Target, a DUF86 domain-containing protein from Chloroflexota: MKSTTKLLHDMLNAIEAIEIYALLSYDVFLADEKTQDAIMYNLIILGEAANQISDDFQTKYPEIPWSSIIGTRNIIIHGYDQVKLQIVWDIIEKNLKLLKVDLFKIIHSND

Starting antibody Fv, with each chain numbered sequentially: VH: QVQLVQSGAEVKKPGASVKVSCKASGYDLKIFSIHWVRQAPGQGLEWMGYIDGGQTKTKYNEKFKGKATMTSDTSASTAYMELSSLRSDDTAVYYCAREGLFHRALLYWGQGTTVTVSS VL: DIVMTQSPSTLSASVGDRVTITCKASQSIRKYLAWYQQKPGKAPKLLISDANHLQSGVPSRFSGSGSGTEFTLTISSLQPDDFATYFCQQHYSGTDTFGQGTKLEIK

Co-folded model of the target and the binder:
Amino acid sequence: MKSTTKLLHDMLNAIEAIEIYALLSYDVFLADEKTQDAIMYNLIILGEAANQISDDFQTKYPEIPWSSIIGTRNIIIHGYDQVKLQIVWDIIEKNLKLLKVDLFKIIHSND
Amino acid sequence: QVQLVQSGAEVKKPGASVKVSCKASGYDLKIFSIHWVRQAPGQGLEWMGYIDGGQTKTKYNEKFKGKATMTSDTSASTAYMELSSLRSDDTAVYYCAREGLFHRALLYWGQGTTVTVSS
Amino acid sequence: DIVMTQSPSTLSASVGDRVTITCKASQSIRKYLAWYQQKPGKAPKLLISDANHLQSGVPSRFSGSGSGTEFTLTISSLQPDDFATYFCQQHYSGTDTFGQGTKLEIK
Repeated sequence: MKSTTKLLHDMLNAIEAIEIYALLSYDVFLADEKTQDAIMYNLIILGEAANQISDDFQTKYPEIPWSSIIGTRNIIIHGYDQVKLQIVWDIIEKNLKLLKVDLFKIIHSND
Repeated sequence: QVQLVQSGAEVKKPGASVKVSCKASGYDLKIFSIHWVRQAPGQGLEWMGYIDGGQTKTKYNEKFKGKATMTSDTSASTAYMELSSLRSDDTAVYYCAREGLFHRALLYWGQGTTVTVSS
Repeated sequence: DIVMTQSPSTLSASVGDRVTITCKASQSIRKYLAWYQQKPGKAPKLLISDANHLQSGVPSRFSGSGSGTEFTLTISSLQPDDFATYFCQQHYSGTDTFGQGTKLEIK
């Protein structure tokens, strides 16, 4: 069983990996199936790490959208709402940056 | 397309209860939290609480604790909100709403269910 | 609970006007603020998430700004379709309170 701190770092590491793959433009992302797959894989890792964090801990940070972060694996694997690359890119550009800041604060606040 | 379709209008007497349904389609109910929001006639929006997609976590506005009970049936893709011990000031439109992907703002809304409590 | 206070409560404006609506939080909510539009008899519609993220299909004349305790919704050139009631909502604290609303009326 991983500690909460380890799981938070796993989430942060997954976000950082996505940022590396997404350094390019949206147009490059659309054209590069390998980059798409790498980003999707790390979104699944992000969701799986979040899923292992306790309900009690999640309740301490209600601003984080735990449900949809955790459910990302199901969205991608099962194709619910047909995974649209524009939606993935919006998550990368808009939502992951805020989440990264929050995770960093949480990890360092509990030092 | 994501849709939330709520049960029809209800007329109830004081002291009764009502259970409003919110049927989700176009996504798996387990993935997103469903919120309930009420709007009394001529009034603003009032957040009542949510139930998470896993069905095991709820959060209630303190004002509605003991009044509202939020549940879901993921096999039926339906969320429910039950109001007990109805009073005339429970007369309102009740909305269900779903969070967006990777944000908690309420992106999809049901059409609303009017609950009228009168003697 | 975090109290969300909107101003003004009612705003009269003409087509083409620039309109600004303010939302103040009783404590910092960082950027966890949403804006909704509601027309009579209809469900609210999400316009902006996370203070300034314009939702798909929302006209670019709408914009949001602010962080911490003070937020604004701006409509750069008011159109007839924009006469409605506007609500802010915080989703920072876990008790996701709304502001009381701002009714935007035609002058």

Nothing here was measured; every structure and every effect on binding is a computed prediction.

## Variant 1: light Y32N

Light Tyr32, in CDR-L1, lay against target Glu63 and Leu98 and hydrogen-bonded to target Asp102. Checked in silico, Y32N looked like a large downgrade and was dropped. The antibody could not be placed reliably on the target. Asparagine can form hydrogen bonds, but probably lacked the ring's reach and packing surface.

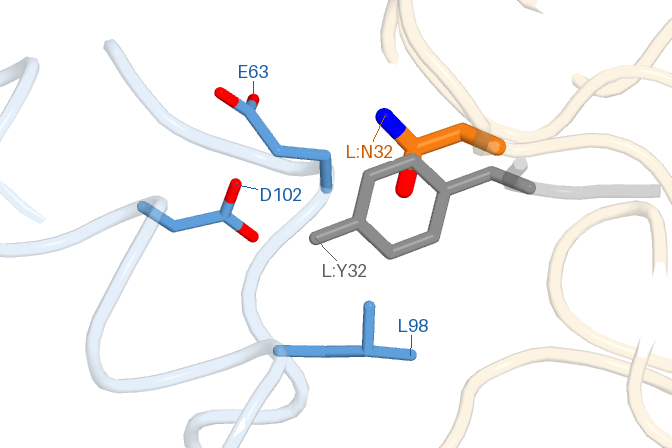
Light Y32N with target Glu63, Leu98 and Asp102, showing the old side chain in gray, the new one in orange and target residues in blue. Throughout, dashed lines are the polar contacts of just the one model drawn; some don't hold up in repeat predictions, and the text doesn't count them.

## Variant 2: light Y32I

Isoleucine replaced the same tyrosine beside target Glu63, Leu98 and Asp102. Relative to the best design so far, Y32I greatly weakened the predicted association and was set aside. The binding geometry was again uncertain. Hydrophobicity alone seemed a poor substitute for a flat ring tipped with a hydroxyl.

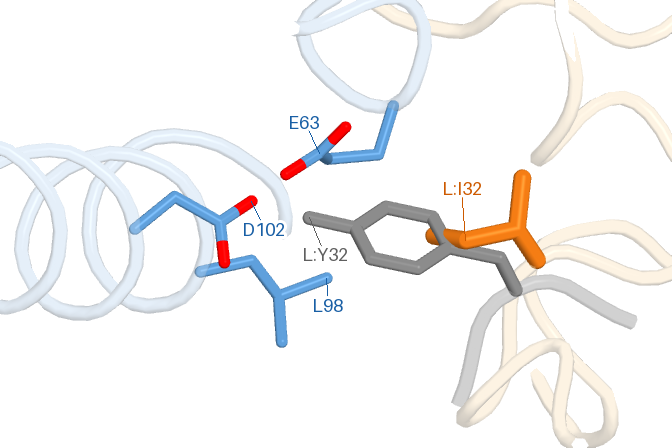
Light Y32I with target Glu63, Leu98 and Asp102.

## Variant 3: heavy R104T

Heavy Arg104, in CDR-H3, hydrogen-bonded to the backbone of target Pro62 and rested against Glu63 and Pro65 in the same loop. Following R104T, the antibody was predicted to bind far more weakly, so arginine stayed. No dependable pose emerged. Threonine was probably too short to reach along this loop.

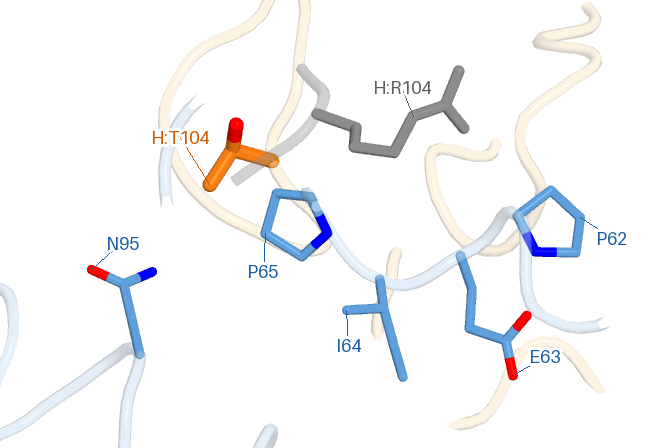
Heavy R104T laid onto the earlier pose, with target Pro62, Glu63, Ile64, Pro65 and Asn95.

## Variant 4: light Y92N

Light Tyr92, in CDR-L3, packed against target Glu63. Y92N sent the predicted affinity sharply down and was discarded. The model gave no trustworthy arrangement to inspect, but a small amide may have been unable to cover the glutamate side chain as the ring had.

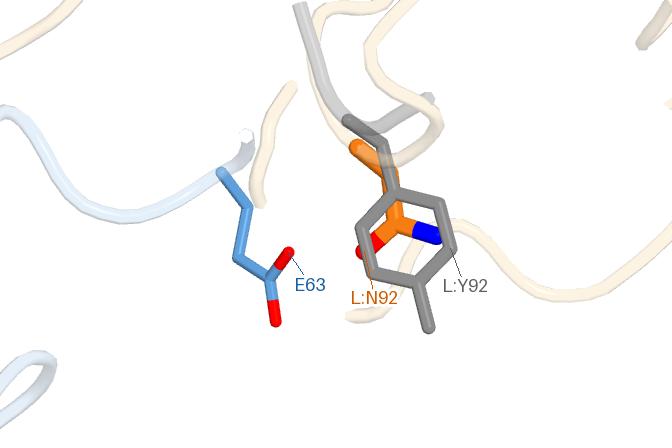
Light Y92N with target Glu63.

## Variant 5: heavy Q55K

Heavy Gln55, in CDR-H2, had no consistent contact with the target. With Q55K in place, predicted binding rose, and this variant became the best design so far. The lysine formed a salt bridge with target Asp55, while heavy Lys57 lost its hydrogen bond to target Gln58. The new charge pair apparently outweighed that loss.

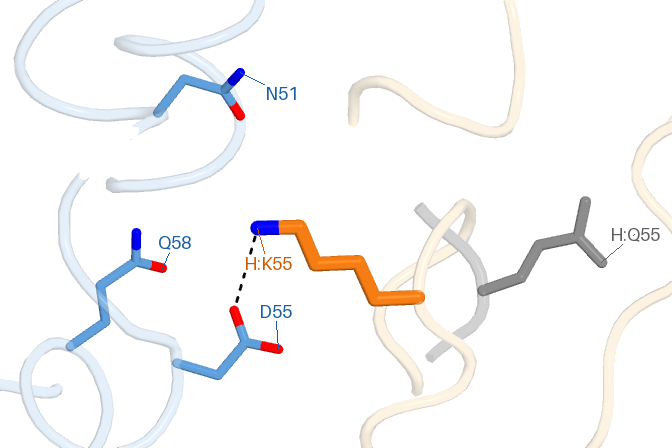
Heavy Q55K with target Asn51, Asp55 and Gln58.

## Variant 6: heavy R104Y

In the Q55K background, heavy Arg104 still bonded to the backbone of target Pro62 and touched target Glu63 and Pro65. With R104Y, the modelled complex seemed much more loosely bound, and the substitution was rejected. Its contacts could not be read reliably. Since neither threonine nor bulky tyrosine served, arginine's flexible reach and positive charge near target Glu63 probably mattered more than size.

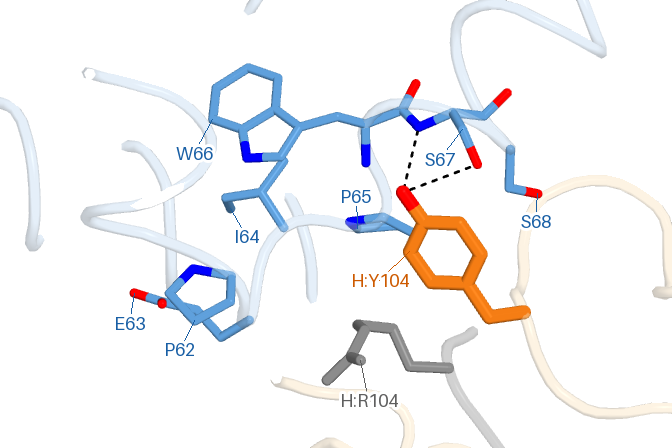
Heavy R104Y with the target stretch from Pro62 to Ser68.

## Variant 7: heavy F102Q

Heavy Phe102, in CDR-H3, sat among the target's helical residues Leu46, Ile69, Thr72, Ile91, Asn95 and Leu96, with backbone hydrogen bonds to target Ser68 and Asn95. In silico, F102Q looked like a severe downgrade and was not kept. The pose was unresolved. A polar amide was probably ill suited to this largely hydrophobic pocket.

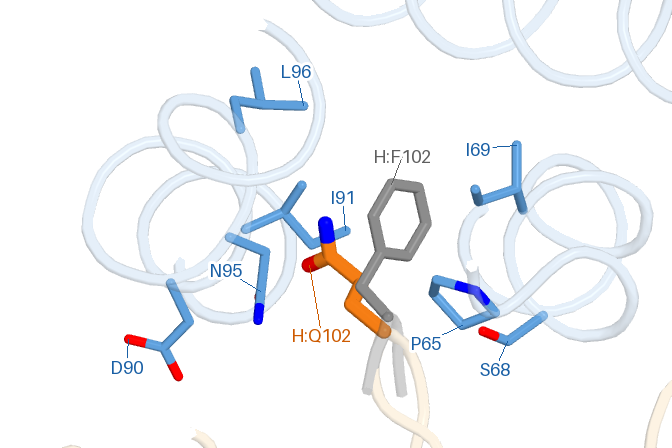
Heavy F102Q laid onto the earlier pose, with target residues including Ser68, Ile69, Ile91, Asn95 and Leu96.

## Variant 8: light G94W

Light Gly94, in CDR-L3, only grazed target Pro62. Compared with the best design so far, G94W greatly weakened the predicted association, so glycine stayed. Tryptophan did pack against that proline, and heavy Gly26 gained a backbone hydrogen bond to target Gln82. These gains did not explain the result. The antibody loop may have needed glycine's small size or backbone freedom.

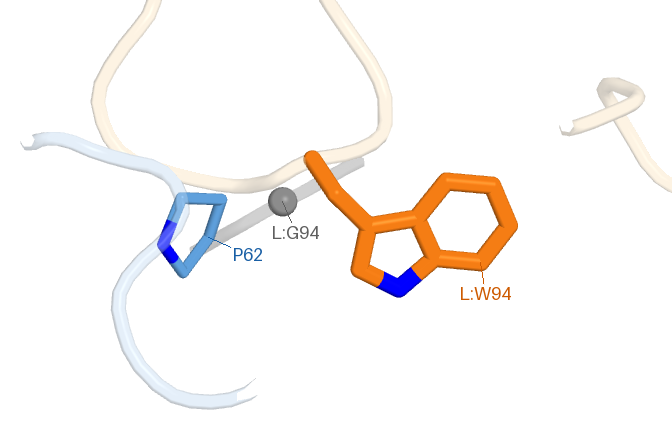
Light G94W with target Pro62.

## Variant 9: light R30N

Light Arg30, in CDR-L1, formed a salt bridge with target Asp102 but also lay near the positive charge of target Lys105. Following R30N, the antibody was predicted to bind about as strongly as before, and arginine was retained. Asparagine made only glancing contact with either residue. Losing an attraction and a repulsion together may have left little net change.

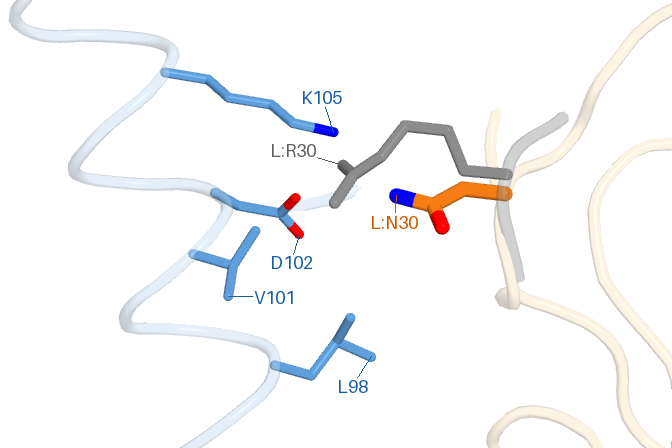
Light R30N with target Leu98, Val101, Asp102 and Lys105.

## Variant 10: heavy H103W

Heavy His103, in CDR-H3, lightly brushed target Pro65, Ser68 and Asn95. H103W registered a steep drop in computed affinity and was discarded. Tryptophan packed against target Ser68, Ile69 and Asn95 and hydrogen-bonded to target Thr72 and the Ser68 backbone. The pose shifted, with heavy Leu101 reaching target Ile87 and heavy Phe102 losing its backbone bond to target Ser68. Making room for the larger ring probably cost more than its contacts returned.

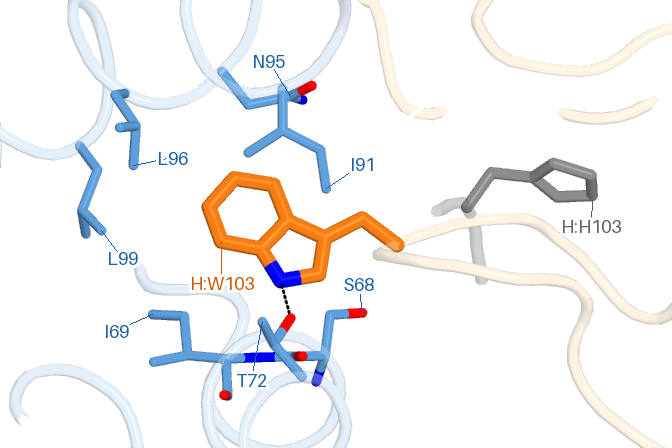
Heavy H103W, with the old binder laid onto the new pose and target residues including Ser68, Ile69, Thr72 and Asn95.

## Variant 11: heavy F102S

Serine replaced heavy Phe102 in the pocket lined by target Leu46, Ile69, Ile91 and Leu96. With F102S in place, predicted binding fell steeply, and phenylalanine stayed. No convincing placement was found. Small, polar serine would probably have left most of the pocket empty.

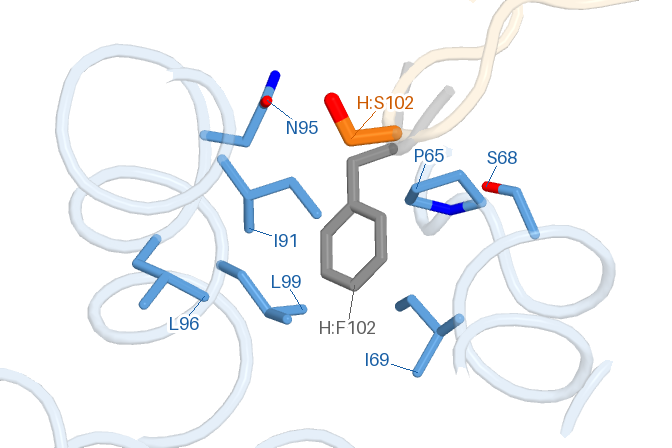
Heavy F102S laid onto the earlier pose, with target residues including Ile69, Ile91, Leu96 and Leu99.

## Variant 12: heavy F102I

Isoleucine replaced the heavy Phe102 ring in the same target pocket. With F102I, the modelled complex seemed far more loosely bound, and the substitution was dropped. Isoleucine kept most of the packing and the backbone bond to target Ser68, but lost the contact with target Leu46 and the bond to target Asn95. Light Tyr32 gained packing against target Asp102. Taken with glutamine and serine, this suggested that the pocket needed the ring's length and shape as well as its hydrophobicity.

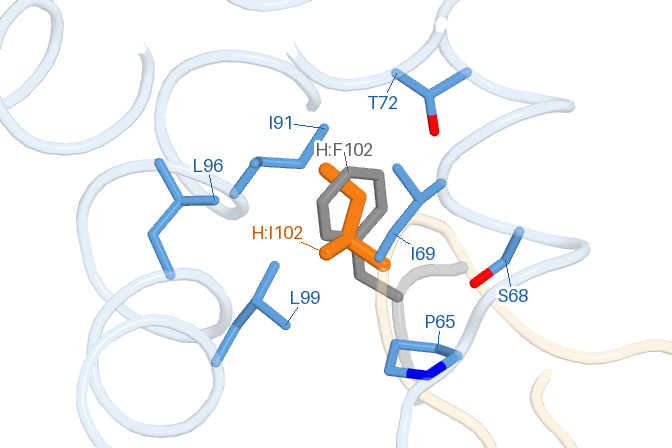
Heavy F102I with target residues including Ser68, Ile69, Thr72, Ile91 and Leu96.

## Variant 13: light S93I

Light Ser93, in CDR-L3, made marginal contact with target Pro62. Checked computationally, S93I looked like a major downgrade and was set aside. The pose was uncertain, and so slight an original contact did not explain the loss. A branched, nonpolar side chain may have disturbed the loop carrying light Tyr92.

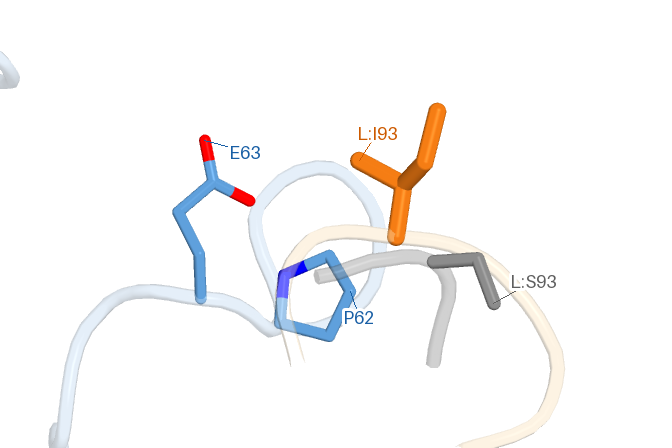
Light S93I with target Pro62 and Glu63.

## Variant 14: heavy I31D

Heavy Ile31, in CDR-H1, rested against target Gly71 and Asn74. Relative to the best design so far, I31D strengthened the predicted association, and it was carried forward with heavy Q55K. Aspartate no longer packed against target Gly71, but stayed against target Asn74 and added a hydrogen bond to it. A carboxylate probably suited this polar spot on the helix better than a hydrocarbon did.

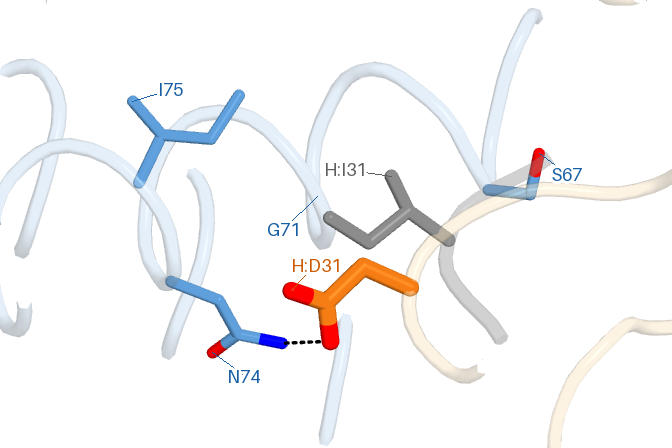
Heavy I31D with target Ser67, Gly71, Asn74 and Ile75.

## Variant 15: heavy L101Y

Heavy Leu101, in CDR-H3, packed against target Ile91. L101Y moved the predicted affinity up and joined the best design so far. Tyrosine covered both target Ile87 and Ile91, a helical turn apart. Heavy Asp31 gained contact with target Gly71, while heavy Phe102 lost its backbone bond to target Asn95. Broader coverage of the hydrophobic patch was the likely benefit.

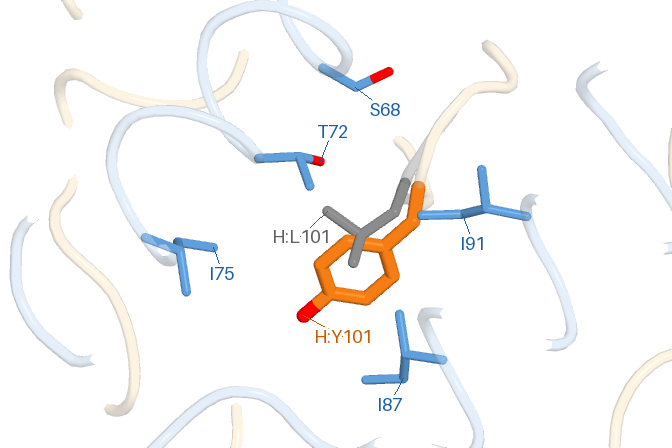
Heavy L101Y with target Ser68, Thr72, Ile75, Ile87 and Ile91.

## Variant 16: light Y92L

Light Tyr92 still lay against target Glu63. With Y92L in place, predicted binding fell, so tyrosine stayed. Leucine packed against the same glutamate, so the contacts alone did not explain the decline. The loss was smaller than with asparagine in the starting background, suggesting that nonpolar bulk replaced part of what the ring supplied.

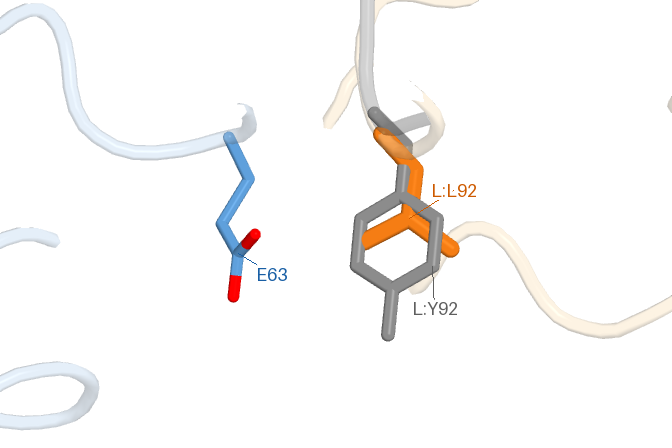
Light Y92L with target Glu63.

## Final design

The best design overall carried heavy I31D, Q55K and L101Y. It was predicted to bind far better than the start, and its interface was modelled with confidence.

Final sequence: VH: QVQLVQSGAEVKKPGASVKVSCKASGYDLKDFSIHWVRQAPGQGLEWMGYIDGGKTKTKYNEKFKGKATMTSDTSASTAYMELSSLRSDDTAVYYCAREGYFHRALLYWGQGTTVTVSS VL: DIVMTQSPSTLSASVGDRVTITCKASQSIRKYLAWYQQKPGKAPKLLISDANHLQSGVPSRFSGSGSGTEFTLTISSLQPDDFATYFCQQHYSGTDTFGQGTKLEIK

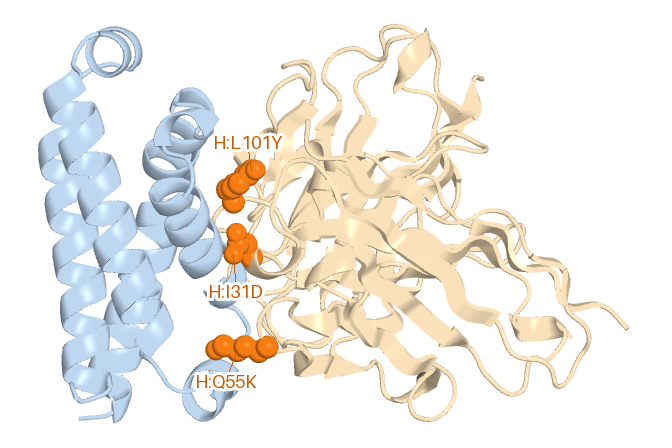
The whole final complex, with the target in pale blue, the binder in pale orange and side chains that differ from the start as orange spheres.

## What the predictions favored

The predictions favored phenylalanine at heavy 102, whose pocket in the final model included target Leu43, Leu46, Ile69, Ile91, Leu96 and Leu99, and tyrosine at heavy 101 across target Ile87 and Ile91. Around this hydrophobic core, they preferred arginine at heavy 104, although it finally packed only against target Pro65. They also preferred tyrosines at light 32, to pack and bond to target Asp102, and at light 92, to cover target Glu63. Polar sites favored matched partners: aspartate at heavy 31 for target Asn74, and lysine at heavy 55 for target Asp55. Light 30 accepted either arginine or asparagine.

The predictions argued against trading the rings at heavy 102, light 32 and light 92 for polar or aliphatic side chains. They also disfavored extra bulk at heavy 103, light 93 and light 94, even where it added contacts.